# Fitting a minibinder to a GUN4 domain

How does a small helical protein grip a surface that is part charged and part greasy? This site on a GUN4 domain-containing protein from Oscillatoriales sets arginines beside loops rich in aromatic side chains. A binder has to accommodate both.

Target: MLDDLPLASDCGIDYTPLRDLLAAGEWKEADRQTRILVLQAANCTAKGYLNSDDWLEFSITDLNTIDKLWVQSSSGHFGFSVQKSIWESIGGHRDAGRDTERRFGDLVDWRRQGSWLDEKDLVFDLKSQRGHLPCDAICHYSIGSLRWWVHTISALAERIVIYPL

Starting 83-residue minibinder: MTKAQRILALVDEAIAGLPPESAEKVRRKKREAGIDEALIARHVRENNYAELLARLGELFKGHLEEDEAYELGERLFAVMEER

Structure prediction before any mutation:
Amino acid sequence: MLDDLPLASDCGIDYTPLRDLLAAGEWKEADRQTRILVLQAANCTAKGYLNSDDWLEFSITDLNTIDKLWVQSSSGHFGFSVQKSIWESIGGHRDAGRDTERRFGDLVDWRRQGSWLDEKDLVFDLKSQRGHLPCDAICHYSIGSLRWWVHTISALAERIVIYPL
Amino acid sequence: MTKAQRILALVDEAIAGLPPESAEKVRRKKREAGIDEALIARHVRENNYAELLARLGELFKGHLEEDEAYELGERLFAVMEER
């Protein structure tokens, strides 16, 4: 139950708004809020992005709080830990490279027909591909067809702690 | 060169590397969006890259091959992350 999840934070962040959005099934706004909260937790709000080192240093407590909210609200359909499992299932690791990142994008439906999707093409619904969300915190910016911040998935996957369900 | 001048130089270099038709379209968009040294310097001074990154994303949309976009991004972020 989302109500039973502790909303622990080592960064003084109140995760109640994210919990309420996820409980209401407001997937798009929950995705946007997740980006805002991740930036706040990493002290990256002004620069607007996290690099790999930012993910590797991310508060484990806060990362677990965010992930547990996404996993539990979606019955295991969404979450950073779901994305970690998918990334590792295709041989993903810190030095896996762009071909592996593209395969990951294909598997979570961040890519279609050889191109990275824009926000308007994402599917903010439980009918979307497993691991489709959260997306905005990882790959907000698009320069042409550039989604290069997907390469930080390897650092995020390394940082996140898989917990028993 | 200042960090803002270096960022602008990378943007202009990427534009110059485009096919002439694309380069002219992107230069027009850059002028219309007001993306110049003064705008970039403001974002650098404030350590506030979120809006600048959004503007650069729109500027190059549809004009870079995926590998070109990847290379530009890496060069831009290397400058932005210098201490």
């Amino acid at each position: 139950m989302l109500d039973d999840l502790p909303l622990a934070s080592d960064c003084g962040i109140d995760y109640t708004p994210l919990r309420d959005l996820l409980a209401a099934g407001e997937w798009k706004e929950a995705d946007r809020q997740t980006r805002i909260l991740v930036l706040q937790a990493a002290n990256c709000t002004a620069k607007g992005y996290l690099n790999s080192d930012d993910w590797l240093e991310f508060s484990i407590t806060d990362l677990n709080t965010i992930d547990k909210l996404w996993v539990q609200s979606s019955s295991g359909h969404f979450g950073f830990s779901v994305q970690k499992s998918i990334w590792e299932s295709i041989g993903g690791h810190r030095d896996a490279g762009r071909d592996t990142e593209r395969r990951f994008g294909d598997l979570v439906d961040w890519r279609r027909q050889g191109s990275w999707l824009d926000e308007k093409d994402l599917v903010f619904d439980l009918k979307s591909q497993r691991g489709h969300l959260p997306c905005d915190a990882i790959c907000h910016y698009s320069i042409g067809s550039l989604r290069w911040w997907v390469h930080t998935i390897s650092a995020l996957a390394e940082r996140i702690v898989i917990y028993p369900l | 060169m200042t960090k803002a001048q270096r960022i602008l130089a990378l943007v202009d270099e990427a534009i110059a590397g485009l096919p002439p038709e694309s380069a002219e379209k992107v230069r027009r968009k850059k002028r219309e969006a007001g993306i110049d040294e003064a705008l970039i310097a403001r974002h650098v001074r404030e350590n506030n890259y979120a809006e600048l990154l959004a503007r650069l994303g729109e500027l190059f949309k549809g004009h870079l091959e995926e590998d070109e976009a990847y290379e530009l991004g890496e060069r831009l972020f290397a400058v932005m992350e210098e201490r």

Every structure and outcome here is predicted, and none comes from a binding measurement. All substitutions are in the binder, and each mutant is built on, and compared with, the best design so far.

## Helix 5 and the aromatic loops

The predicted effect of G73V, F77M and E81D on affinity is beneficial. Valine packs against target L146 and W148, where glycine only grazed L146. M77 keeps the contacts with target Y49 and W148 but loses W149. D81 retains hydrogen bonds to target Y49 and N51 and adds a salt bridge to K47. The added packing and charge pairing may both help, and all three substitutions carry forward.

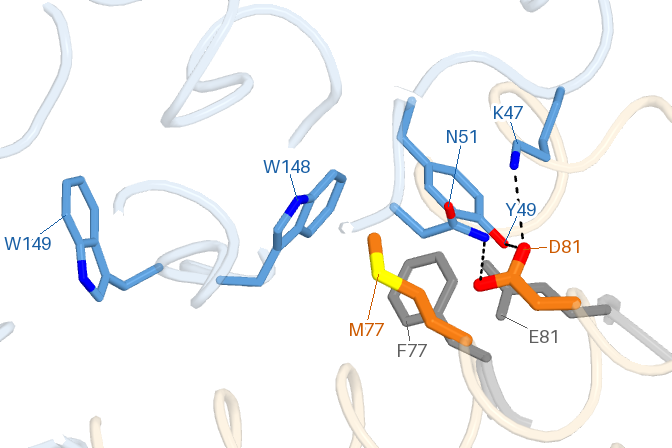
E81D and F77M near target K47, Y49, N51 and W148, with old side chains gray, new ones orange and target residues blue. Dashes in these pictures mark polar contacts in a single prediction; the description keeps to bonds found in a majority of the models.

## The arginine patch and its neighbors

Modelled together, A50G, E66D and A69V neither help nor hurt binding. G50 keeps the backbone hydrogen bond to target K47, which needs no side chain. D66 hydrogen-bonds to the backbone of target W116, a residue E66 already reached, and V69 sits more snugly on target L146. The substitutions are not kept.

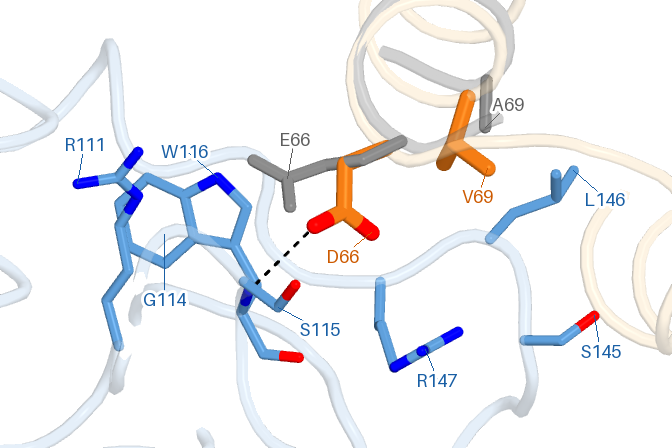
E66D and A69V near target W116 and L146.

The mutant with L56S, E66Q and D67S is likely a setback. Q66 still reaches target W116, and position 56 remains peripheral. S67, however, gives up aspartate's salt bridges to target R98 and R102, a plausible cost of placing a neutral group opposite positive charges.

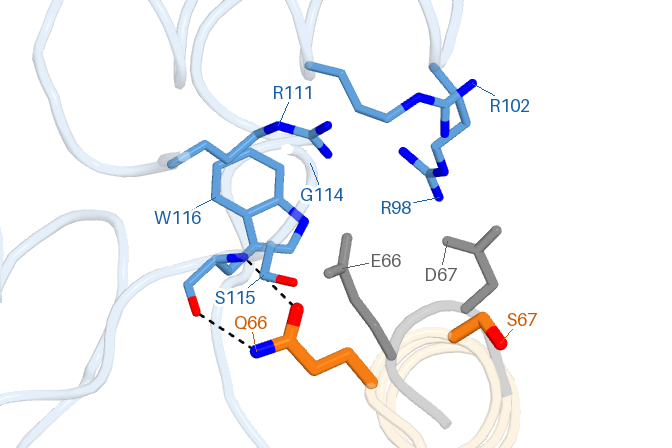
E66Q and D67S near target R98, R102 and W116.

## Where helices 4 and 5 meet the target

Given L53W, M80V and D81L, the binder is expected to bind much less strongly. No reliable pose emerges, so only the old contacts offer clues. L53 rested on target Y49, where tryptophan may be too bulky, and leucine cannot replace the polar bonds of D81.

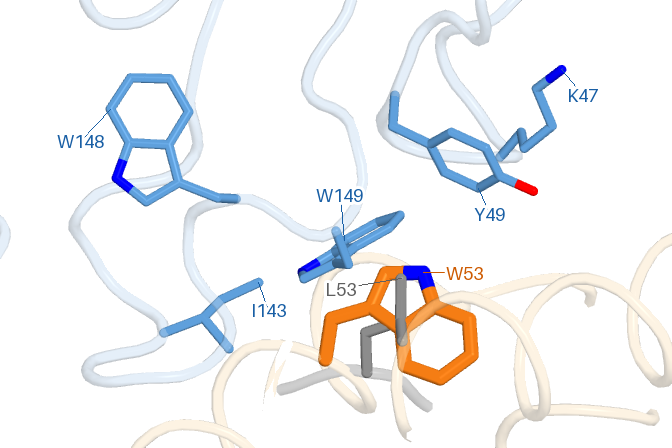
L53W near target Y49, I143 and W148.

According to the prediction, the N48Q, L53Y, D67T mutant binds far worse than the best design so far. Y53 extends its packing from target Y49 to Y141 and I143, while Q48 still only brushes target A46. T67 loses the bridges to target R98 and R102, which may outweigh the extra packing.

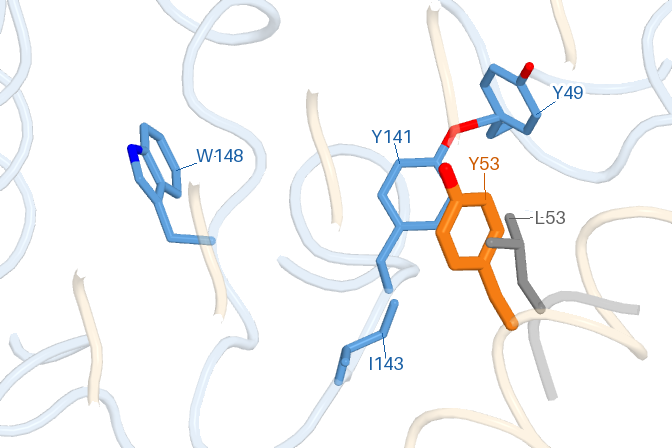
L53Y near target Y49, Y141 and I143.

With Y49G, L64Q and Y70N, binding is expected to decrease. Glycine removes the binder ring that lay against target K47, and Q64 loses a faint contact with target L146. Binder Y70 packed on target R98 and W149, whereas N70 meets R147 in a shifted pose. The lost rings may have helped seat the binder.

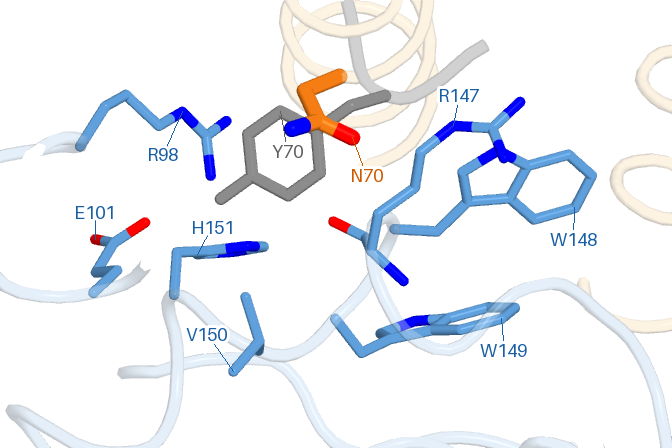
Y70N near target R98, R147 and W149.

For A50G, E71D and M77F, the computed effect on affinity is favorable. D71 forms a salt bridge to target R98, where the longer glutamate made no lasting contact. G50 keeps its backbone bond, and the restored F77 packs on target Y49 and W148 as methionine did. D81's bridge to target K47 disappears, as does binder Y49's packing on that lysine. The new charge pair is a plausible reason for the gain, though it is not tested alone. This mutant becomes the best design so far.

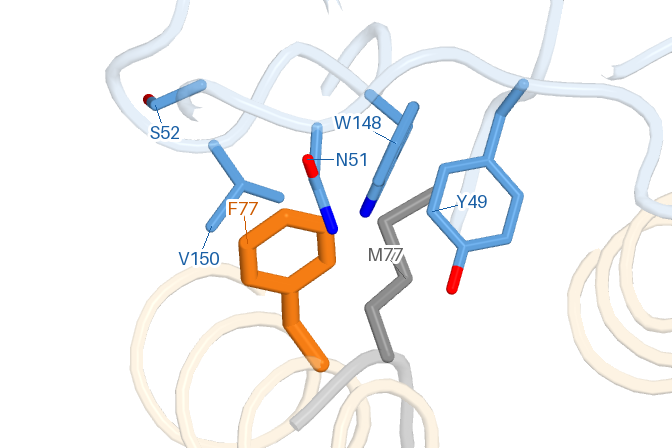
M77F near target Y49 and W148.

## Around the target's lysine loop

In the model, Y49W, E66L and L76I hurt binding severely, leaving no dependable pose. E66 had paired with target R102 and R111 and hydrogen-bonded to W116, none of which a leucine side chain can do. Tryptophan may also fit poorly where binder Y49 met target K47 and Y49. L76 had only skimmed target I143.

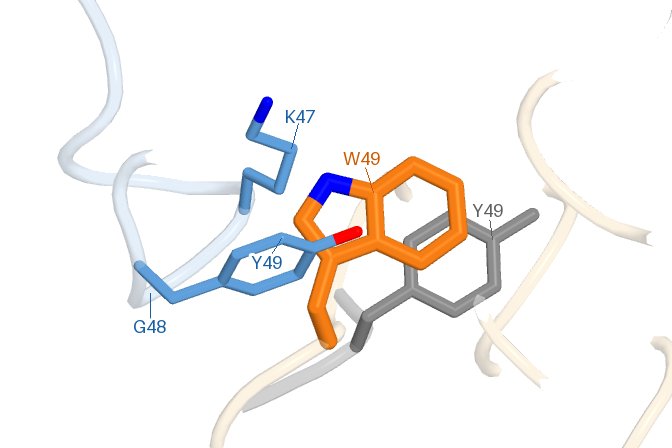
Y49W, laid onto the earlier design's pose, near target K47, G48 and Y49.

Combining G50N, A69V and F77L is likely a major setback. N50 adds packing on target G48 and I143, and L77 still reaches target Y49 and W148. But the pose shifts, V69 loosens from target L146, and binder Y49 loses its backbone bond to target K47. Asparagine may crowd the loop, although the cause is not isolated.

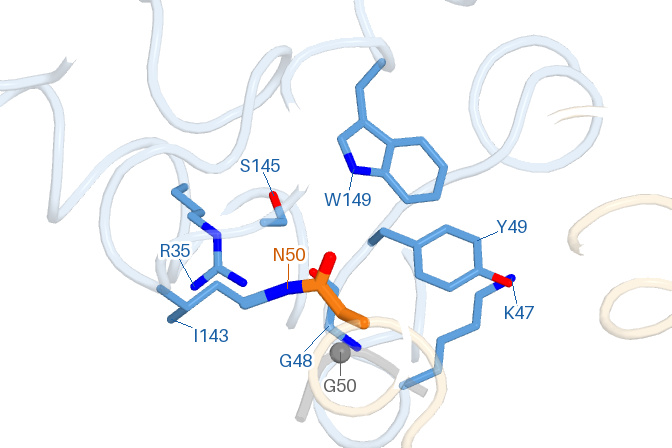
G50N near target K47, G48 and I143.

With L53Y, D67Q and M80W, the binder should bind much more weakly, and the model cannot place it with confidence. Larger rings replace side chains that packed on target Y49, while glutamine removes the charge facing target R98 and R102. Crowding and lost attraction could both contribute.

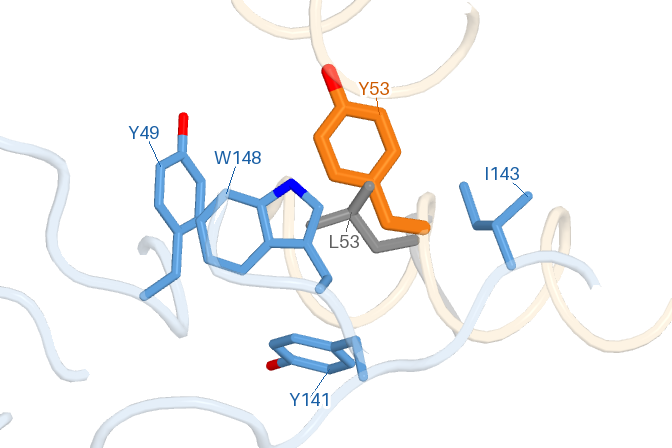
L53Y, laid onto the earlier design's pose, near target Y49 and Y141.

The prediction puts the N48Y, G57S, D81N mutant far below the best design so far. Y48 packs on target A46, and S57 gains hydrogen bonds to target S145 and L146. Yet N81 drops the hydrogen bond to target Y49, and in the shifted pose binder Y49 and L53 lose contacts with target K47 and Y141, respectively. The new bonds seem to come at the expense of the existing fit.

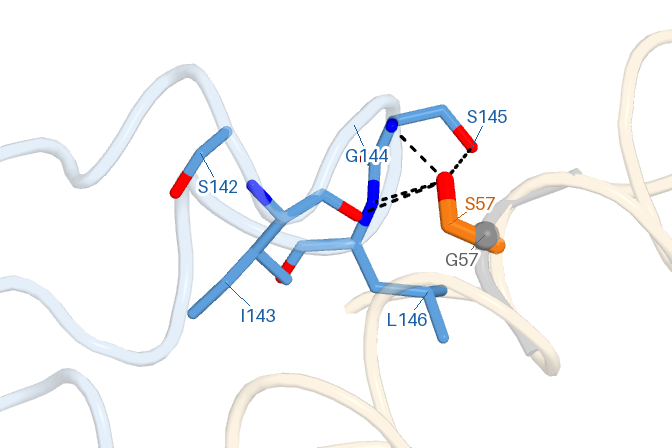
G57S near target S145 and L146.

## Along the face of helix 5

Once L56E, D71S and D81E are introduced, expected binding falls sharply. E56 brings a charge near the greasy target I143, S71 loses the bridge to target R98, and E81 bonds to target N51 but no longer to Y49. A new bridge from binder K61 to target D118 apparently does not compensate.

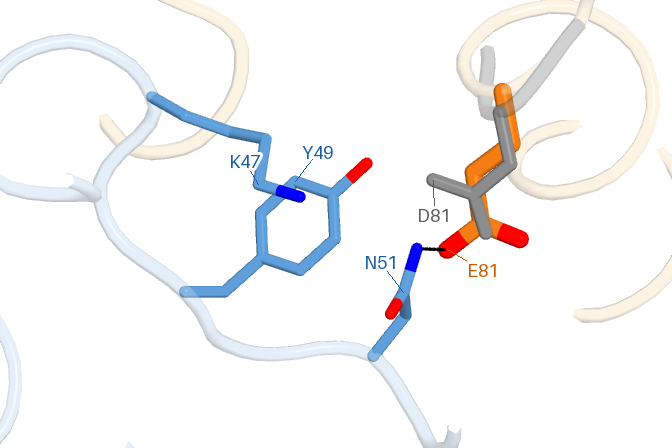
D81E near target Y49 and N51.

The predicted effect of G62P, D71E and F77A is strongly detrimental. Position 62 stays clear of the target, though proline could constrain its loop. E71 keeps the charge but misses target R98, suggesting that length matters. A77 gives up the ring's packing on target Y49 and W148, the pose shifts, and E66 loses its bridge to target R102.

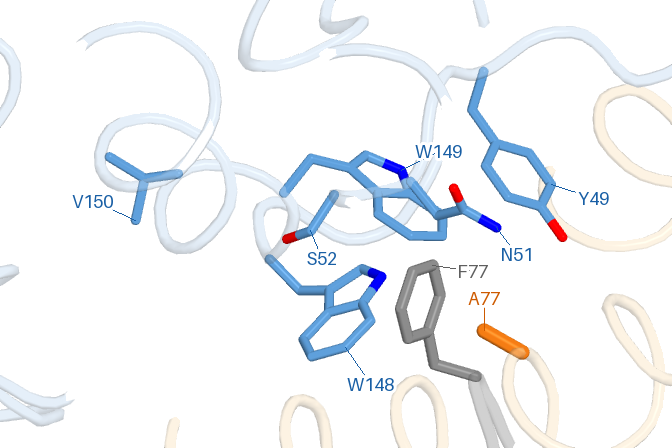
F77A near target Y49 and W148.

Evaluated together, D71Q, E74N and D81Q greatly weaken modelled binding. Each swaps an acid for a neutral amide. Positions 71 and 74 lose their bridges to target R98, Q81 loses its hydrogen bonds to target Y49 and N51, and the binder shifts. Polarity without charge appears insufficient.

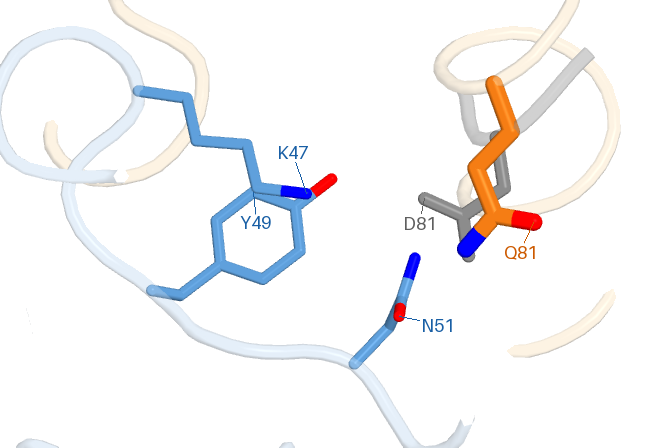
D81Q near target Y49 and N51.

The L64Y, L72A, F77N mutant is probably a large step backward. Positions 64 and 72 have little contact before or after. Small, polar N77 only brushes the aromatics that phenylalanine packed against, and binder A69 and V73 come away from target L146. This lost packing may explain the result, despite D81 regaining its bridge to target K47.

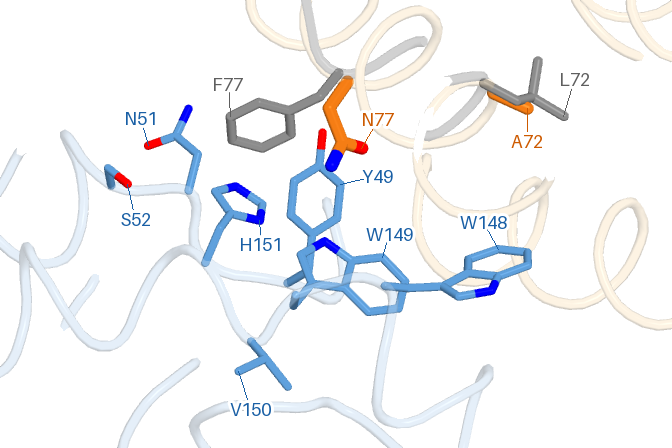
F77N and L72A near target Y49, W148 and W149.

## What this target wants

The best design overall carries A50G, E71D, G73V and E81D, with F77 back as it began. It is predicted to bind far better than the starting design, with a confidently modelled interface.

Final sequence: MTKAQRILALVDEAIAGLPPESAEKVRRKKREAGIDEALIARHVRENNYGELLARLGELFKGHLEEDEAYDLVERLFAVMDER

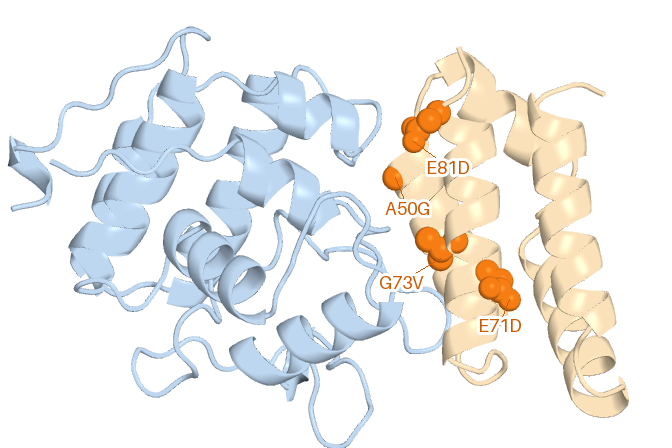
The final complex, with the target pale blue, the binder pale orange and side chains that differ from the start as orange spheres.

Because substitutions came in groups, individual preferences are inferences. The predictions favor acids along helix 5: E66 for target R102 and R111, D67 for R98 and R102, and D71 and E74 for R98. Aspartate appears to suit position 71 better than glutamate, and it also suits position 81, opposite target Y49 and N51.

Between these polar anchors, the predictions favor nonpolar packing: binder Y70 against target R98 and L146, V73 against L146 and W148, and phenylalanine or methionine at 77 against Y49 and W148. On helix 4, binder Y49 and a small residue at 50 make backbone bonds to target K47, while L53 rests on target Y49 and Y141.

The modelled results argue against neutralizing the acids, putting a small or polar residue at 77, enlarging L53 to an aromatic, or adding contacts that displace the rest of the interface.